The target is a GCN5-related N-acetyltransferase from Alphaproteobacteria, or possibly one domain of it, with the sequence: MESGDRPAAEARWLKLTRKSLPAVARARRWPVEADHCFQRIFLDTACDGVWYDRIPGRPAYAHADRALLDRAIALAEAALADEVDLAALNRRSLTWRRKRTVPLTGS

The starting binder is a nanobody of 118 residues: QVQLVESGGGLVQAGGSLRLSCAASGSISNIYVMGWYRQAPGKQRDFLAVITSKGIANYADSVKGRFTISRDNAKNTAYLQMNSLKVEDTAVYYCAAYIFTGRITSYWGQGTQVTVSS

This is the structural model for those sequences.
Amino acid sequence: MESGDRPAAEARWLKLTRKSLPAVARARRWPVEADHCFQRIFLDTACDGVWYDRIPGRPAYAHADRALLDRAIALAEAALADEVDLAALNRRSLTWRRKRTVPLTGS
Amino acid sequence: QVQLVESGGGLVQAGGSLRLSCAASGSISNIYVMGWYRQAPGKQRDFLAVITSKGIANYADSVKGRFTISRDNAKNTAYLQMNSLKVEDTAVYYCAAYIFTGRITSYWGQGTQVTVSS
Repeated sequence: MESGDRPAAEARWLKLTRKSLPAVARARRWPVEADHCFQRIFLDTACDGVWYDRIPGRPAYAHADRALLDRAIALAEAALADEVDLAALNRRSLTWRRKRTVPLTGS
Repeated sequence: QVQLVESGGGLVQAGGSLRLSCAASGSISNIYVMGWYRQAPGKQRDFLAVITSKGIANYADSVKGRFTISRDNAKNTAYLQMNSLKVEDTAVYYCAAYIFTGRITSYWGQGTQVTVSS
């Protein structure tokens, strides 16, 4: 596990998801604008499923392995450049979460 | 399968310039994001720059103003122009490519050595 610029990677992730992406969300007419929505979308996409199933703690960005965090950051960078279909990624994330049996079905 | 090959590294005096290239090959049509990282002896890998397929770039604060990332999508190649090099820039420089084919996958090169002498 690499620990060199881990704090800088986490800081970049937080800047993207808490500041940069929310700032453009309304102009881009995205279906979400809150930081936790962006974090969900990109971590789920990087995990190819609900990130709870791959990341062993919270907050997720602090417990994701470095390769996973880097993939999530790359997705966020592409989204900021308006190069991903954010609405489609959001729908895919929500679809994965609706198929989980316990948290989504009222337990 | 995707392969990345870095080139352009070498020995340069402080204040000098180098241009690194990273050519991607294999069974791909489009690469979402390409990036450059480096690893100095005894240190962890550091982020330097990324560039999207539309040419939107972002840089680490430590290299902003000195380094410029660019890409040629037709050749699936990214470049890193490094100016005003410092001894502290001595490292192995790695290229990364991030590809979305229904999932996001990362690929890495083997690295190219850059040595900056005083």

Residues are numbered sequentially along each chain, not by an antibody scheme. The site centres on a target helix bearing Arg71, Ala74, Leu75, Glu77, Ala78 and Ala81, and on the following loop of Asp82, Glu83 and Val84. The binder's CDR2 lies against the acidic stretch from Glu77 to Glu83, and CDR1 meets Val84. CDR3 covers the Arg71 end and reaches the target's Asp48, Leu89 and Arg92, while the framework touches the target's N-terminus. All structures and binding outcomes here are in silico predictions, not measurements.

The first candidate, Tyr98Pro/Phe100Leu, is predicted to bind far worse than the starting design. In CDR3, Tyr98 rests against the target's Arg71 and Ala74, and Phe100 against Leu89. The variant cannot be placed reliably, so its contacts are unknown; lost aromatic surface and a backbone constrained by proline are both plausible causes.

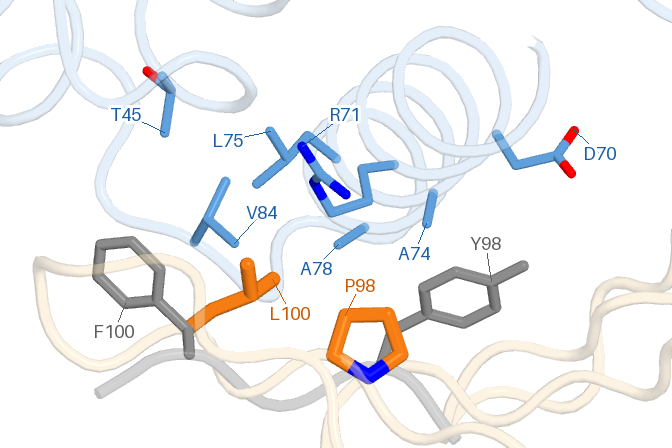
Tyr98Pro/Phe100Leu near target Arg71, Ala74 and Leu75, with old side chains in gray, new ones in orange and target residues in blue. These views use one predicted model apiece and draw its polar contacts as dashes; the description keeps to bonds found in a majority of the models.

Asn58Leu underperforms heavily in silico. Asn58 of CDR2 lies against the target's Glu77 and hydrogen-bonds to it, whereas the leucine variant has no dependable binding mode. Leucine cannot donate that bond and probably leaves the carboxylate beside a nonpolar group.

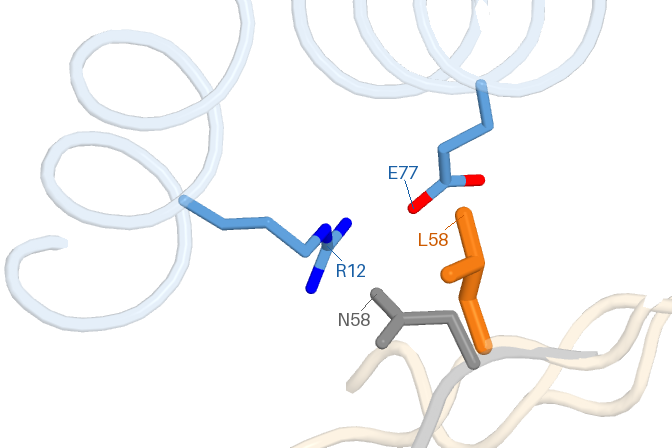
Asn58Leu with target Arg12 and Glu77.

With Lys54Ile, predicted binding is much worse. The binder's Lys54 hydrogen-bonds to the backbone of target Asp82, lies along Glu83 and bonds to it through its own main chain. No convincing complex emerges with isoleucine, which suggests that this acidic loop prefers a flexible, positive side chain to a branched hydrocarbon.

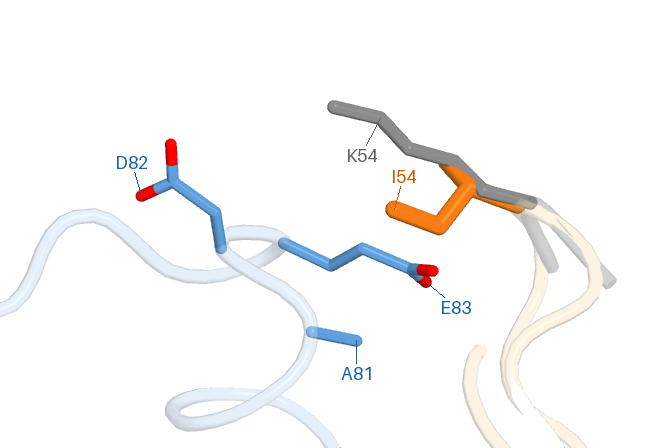
Lys54Ile, laid onto the earlier design's pose, with target Ala81, Asp82 and Glu83.

Val33Tyr/Tyr98Leu falls far below the running best in silico. Val33 of CDR1 only grazes the target's Ala74 and Ala78, while Tyr98 covers Arg71 and Ala74. The variant's placement is uncertain. Tyrosine at 33 may crowd the helix, or leucine at 98 may cover too little of it.

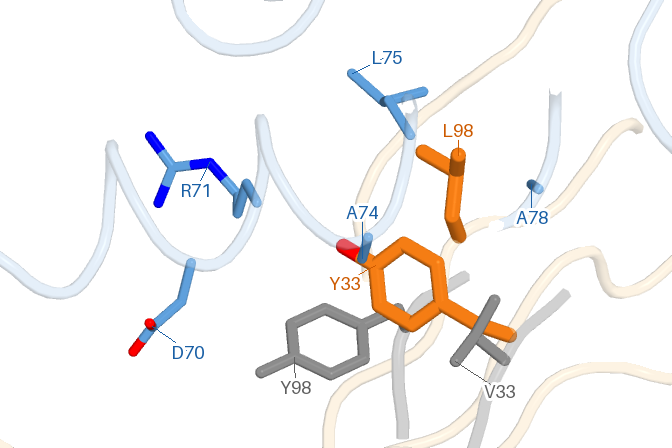
Val33Tyr/Tyr98Leu beside target Arg71, Ala74 and Ala78.

The candidate Asn58Asp/Ile104Phe is predicted to bind far worse. Before the edits, Asn58 bonds to target Glu77, and Ile104 of CDR3 sits against target Ala46, Arg71 and Leu75; afterwards no contacts can be trusted. Aspartate would bring a negative charge up to Glu77 and phenylalanine may be too bulky, but the two effects are not separated.

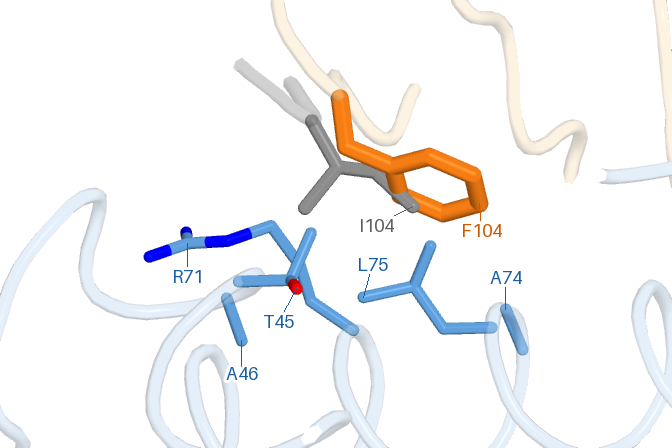
Ile104Phe among target Ala46, Arg71 and Leu75.

Ile56Tyr/Asn58Trp underperforms by a wide margin in silico. These CDR2 positions originally touch the target's Ala81 and Glu77, respectively, and the variant finds no well-defined position. Two large rings may not fit against the helix, and the asparagine that bonds to Glu77 is again removed.

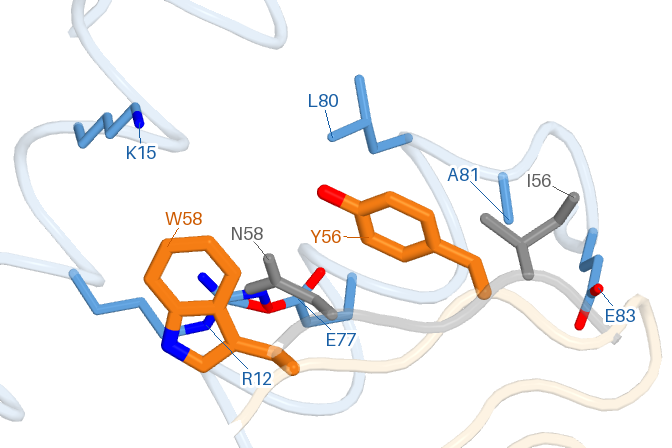
Ile56Tyr/Asn58Trp near target Glu77, Leu80 and Ala81.

For Tyr32Arg/Phe100Lys, the prediction is much poorer binding. The binder's Tyr32 and Phe100 contact the target's Val84 and Leu89, both hydrophobic. The new complex is too uncertain to read, but charged side chains are likely to be poor partners for these nonpolar residues.

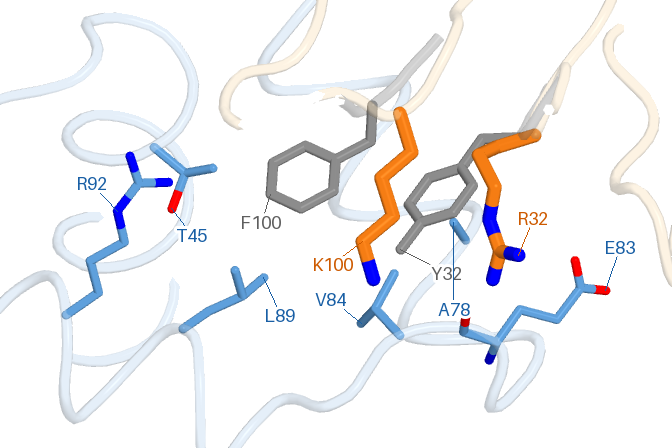
Tyr32Arg/Phe100Lys, laid onto the earlier design's pose, with target Val84, Leu89 and Arg92.

Thr52Val/Ser106Asp outperforms the starting design in silico and becomes the running best. Valine gives up threonine's hydrogen bond to target Glu83, but still touches Ala81 and Glu83 and adds Glu77. In CDR3, Ser106 scarcely reaches target Arg71, whereas Asp106 forms a salt bridge with it. The binder's Lys54 also shifts its hydrogen bond from the backbone of Asp82 to that of Ala81. The charge pair, the added packing or both could account for the gain.

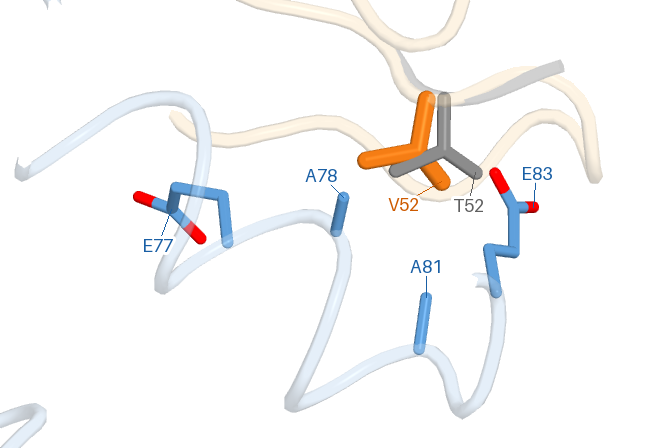
Thr52Val with target Glu77, Ala81 and Glu83.

On this background, Ile104Phe is predicted to bind worse. Isoleucine here contacts the target's Ala46 and Arg71; phenylalanine keeps Arg71 but exchanges Ala46 for Leu75. A rigid ring seems to suit this spot less well than an aliphatic chain.

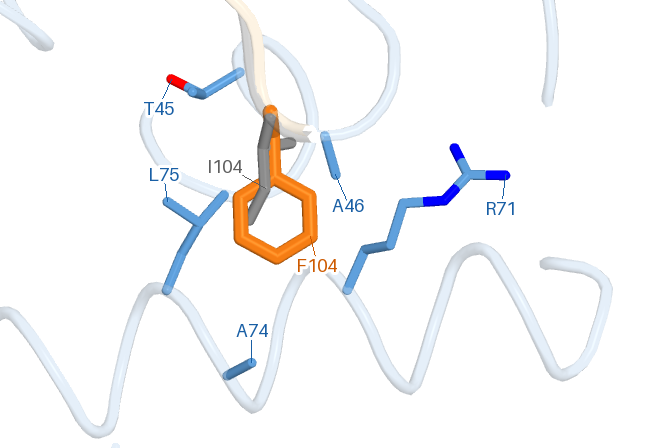
Ile104Phe beside target Ala46, Arg71 and Leu75.

Ile56Val/Ile104Phe greatly underperforms the running best in silico. Ile56 only brushes target Ala81, Ile104 meets Ala46 and Arg71, and the variant has no reliable pose. Since Ile104Phe alone costs less, shortening residue 56 appears to add to the damage, although its marginal contact does not explain why.

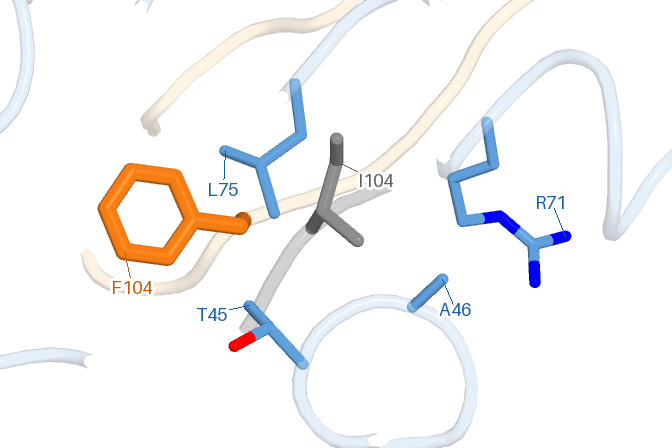
Ile104Phe, laid onto the earlier design's pose, with target Ala46, Arg71 and Leu75.

Tyr32Met/Ile104Val is predicted to bind better, and both edits are carried forward. Where Tyr32 touches target Val84, methionine settles on Ala74, Leu75 and Ala78 of the helix. Val104 keeps target Arg71 and trades Ala46 for Leu75, while a salt bridge between binder Arg45 and target Asp70 is lost. Flexible, nonpolar methionine plausibly suits the shallow surface formed by the alanines, though neither edit is tested alone.

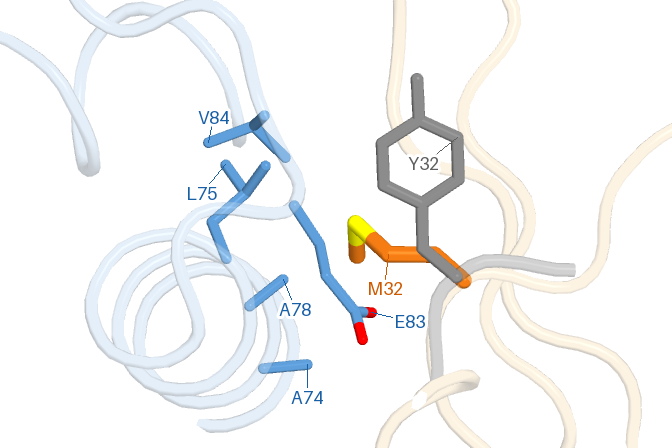
Tyr32Met with target Ala74, Leu75, Ala78 and Val84.

Predicted binding drops sharply with Val52Asn/Val104Leu. In the running best, Val52 lies among the target's Glu77, Ala81 and Glu83, and Val104 against Arg71 and Leu75. The variant cannot be positioned with confidence. A polar amide may disturb the packing at 52, but this pair alone cannot show which edit is responsible.

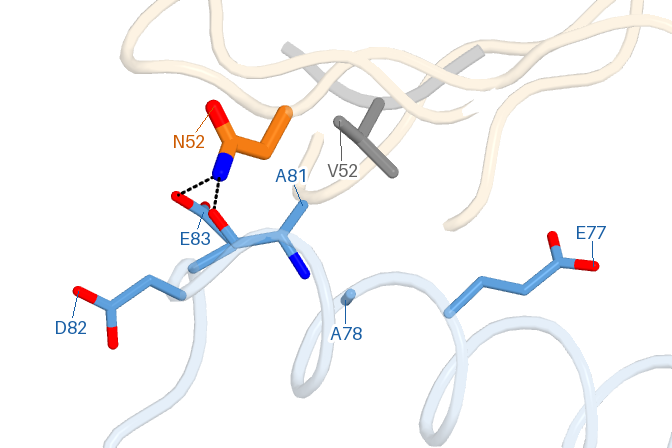
Val52Asn among target Glu77, Ala81 and Glu83.

Val52Arg/Asp106Glu underperforms severely in silico. The edits replace the valine beside target Glu77, Ala81 and Glu83 and the aspartate paired with Arg71, and no credible complex results. Despite its complementary charge, arginine may be too large for position 52, and the longer glutamate may misalign the salt bridge.

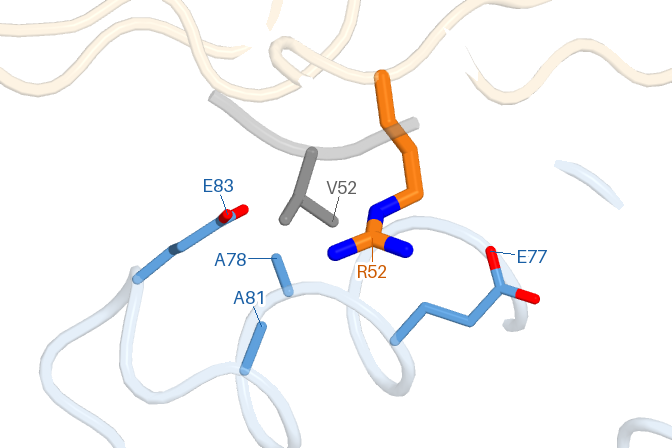
Val52Arg beside target Glu77, Ala81 and Glu83.

Val104Leu by itself is predicted to bind better and joins the running best. Leucine touches the same target residues as valine, Arg71 and Leu75, and perhaps fills the space more fully. Elsewhere, binder Lys54 gains packing with target Ala81 and binder Phe100 with Thr45, while Met32 loses Ala74 and Asp106 keeps only its salt bridge to Arg71. This result points to asparagine as the likely liability in Val52Asn/Val104Leu.

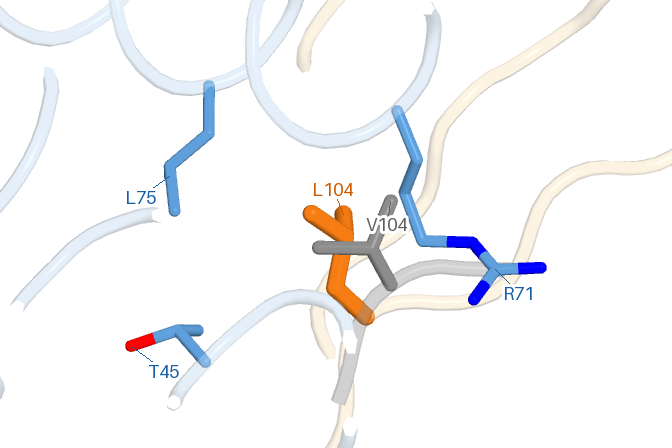
Val104Leu with target Thr45, Arg71 and Leu75.

The edit Arg103Phe underperforms in silico. Arg103 of CDR3 lies against target Asp48 and forms a salt bridge with it, whereas phenylalanine only skims Asp48 and Arg92. The binder's Phe100 also loses its contact with Thr45. Removal of the charge pair is the simplest explanation.

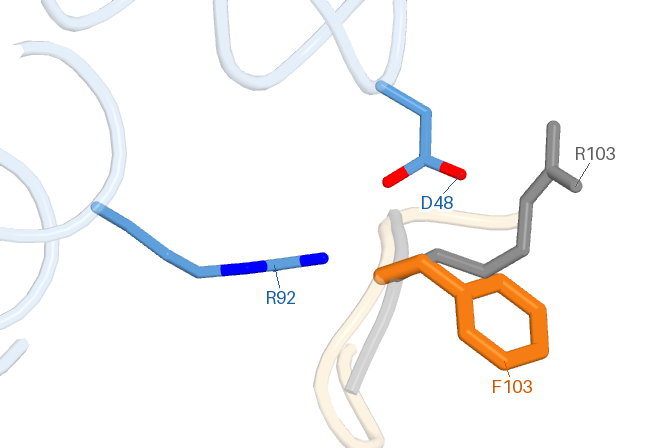
Arg103Phe near target Asp48 and Arg92.

Val52Ile/Asp106Glu is predicted to bind far worse. Each side chain grows by just one carbon, yet the variant has no trustworthy pose to replace the fit of Val52 against target Glu77, Ala81 and Glu83 and the bridge from Asp106 to Arg71. At least one of these positions seems to have a tight size limit.

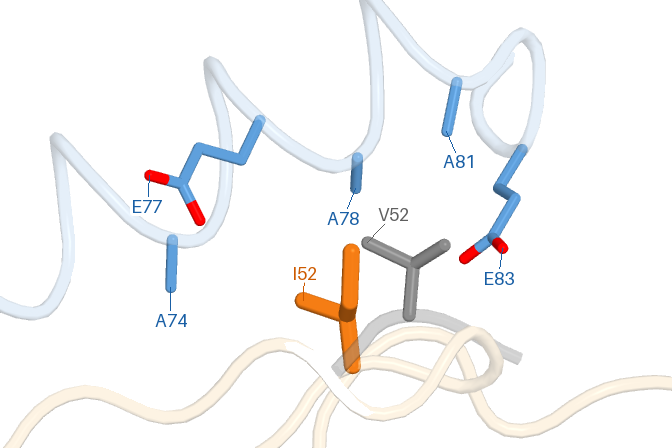
Val52Ile with target Glu77, Ala78, Ala81 and Glu83.

Lys54Asp/Gly102Tyr trails the running best by a large margin in silico. Asp54 keeps the main-chain bond to target Glu83 but loses the bond to the Ala81 backbone and puts a negative charge next to Glu83. Binder Ile56 also loses Ala81, although Ser53 gains a bond to Glu83 and Asp106 gains packing with Arg71. Tyr102 retains glycine's backbone bond to target Arg92, so repulsion at 54 is the likelier cause, without excluding a cost from tyrosine.

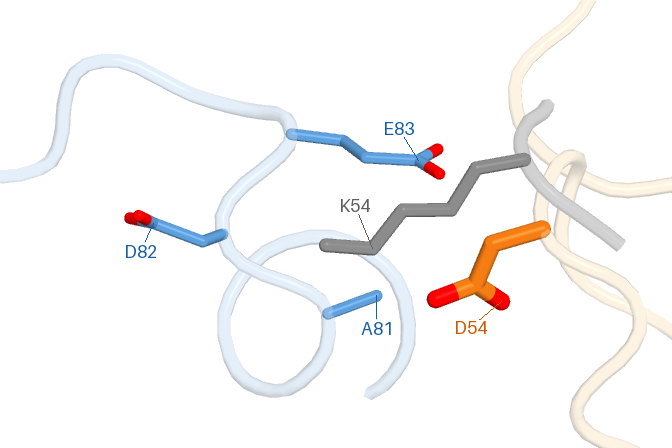
Lys54Asp beside target Ala81, Asp82 and Glu83.

Much worse binding is predicted for Tyr98Arg/Asp106Glu. Both original residues engage target Arg71, the tyrosine by packing and the aspartate by charge, and the variant's orientation is unresolved. Arginine at 98 would probably repel Arg71. Glutamate at 106 is also suspect, since each candidate carrying it fares badly, though always alongside another edit.

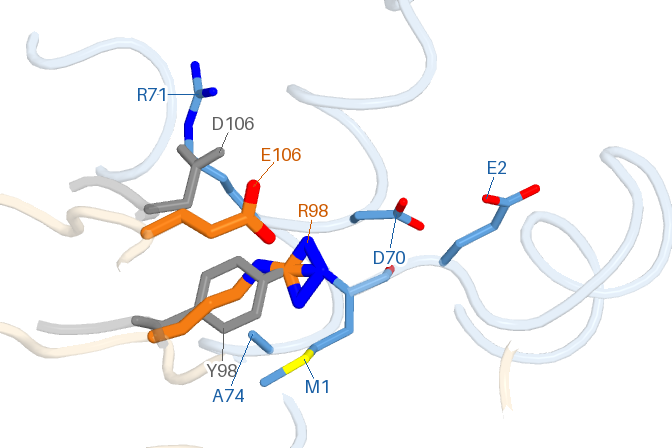
Tyr98Arg/Asp106Glu near target Asp70, Arg71 and Ala74.

Ser53Pro/Tyr98Trp strongly underperforms in silico. Proline, which has no backbone amide hydrogen, touches target Glu83 but loses serine's main-chain bond to it. Nearby, binder Val52 and Lys54 lose packing with target Glu77 and Ala81, respectively. Trp98 keeps tyrosine's contacts with Arg71 and Ala74, and binder Met32 regains Ala74, so the disturbance in CDR2 looks the more probable cause.

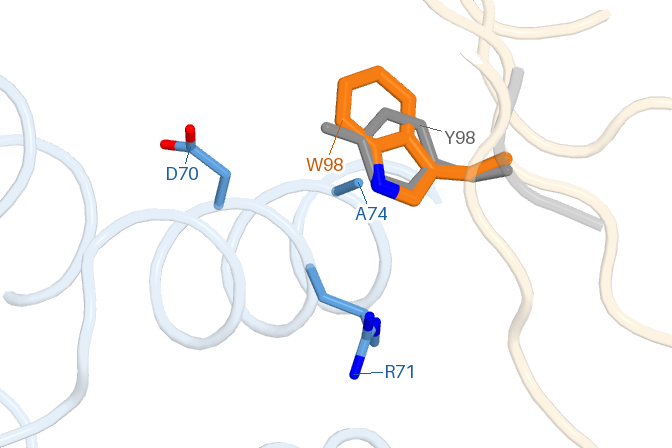
Tyr98Trp with target Asp70, Arg71 and Ala74.

The best design overall carries Tyr32Met/Thr52Val/Ile104Leu/Ser106Asp and is predicted to bind far better than the start, with a confidently modelled interface. Its sequence is: QVQLVESGGGLVQAGGSLRLSCAASGSISNIMVMGWYRQAPGKQRDFLAVIVSKGIANYADSVKGRFTISRDNAKNTAYLQMNSLKVEDTAVYYCAAYIFTGRLTDYWGQGTQVTVSS

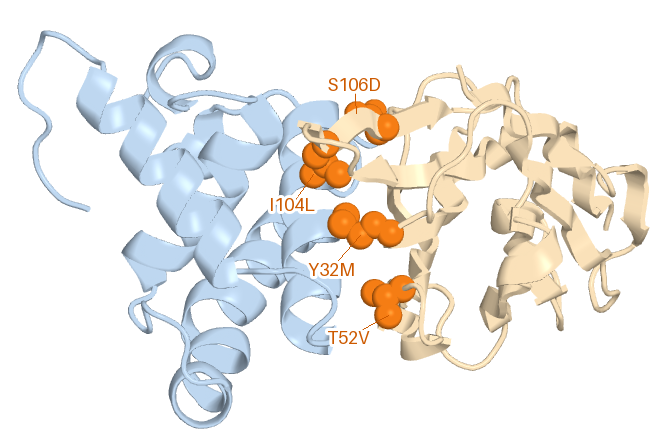
The final complex, with the target in pale blue, the binder in pale orange and side chains that differ from the start as orange spheres.

The predictions favor a binder that covers the target's helix with moderately sized nonpolar side chains and complements the charges around it. Methionine at 32 lies on target Leu75 and Ala78, leucine at 104 on Arg71 and Leu75, and a compact valine at 52 among Glu77, Ala81 and Glu83. CDR3 adds the aromatic Tyr98 and Phe100, and two salt bridges, from Asp106 to target Arg71 and from Arg103 to target Asp48. In CDR2, the favored features are a hydrogen-bond donor at 58 for target Glu77, isoleucine at 56 against Ala81, lysine at 54 beside the acidic loop, and a backbone at 53 and 54 free to bond to Glu83.

Single edits argue against hydrophobic replacements at binder positions 54, 58 and 103, and against an aromatic ring at 104. Paired edits, which are less conclusive, disfavor enlarging 52 or 106, proline at 53 or 98, charged residues at 32 and 100, and like charges next to the target's Arg71, Glu77 or Glu83.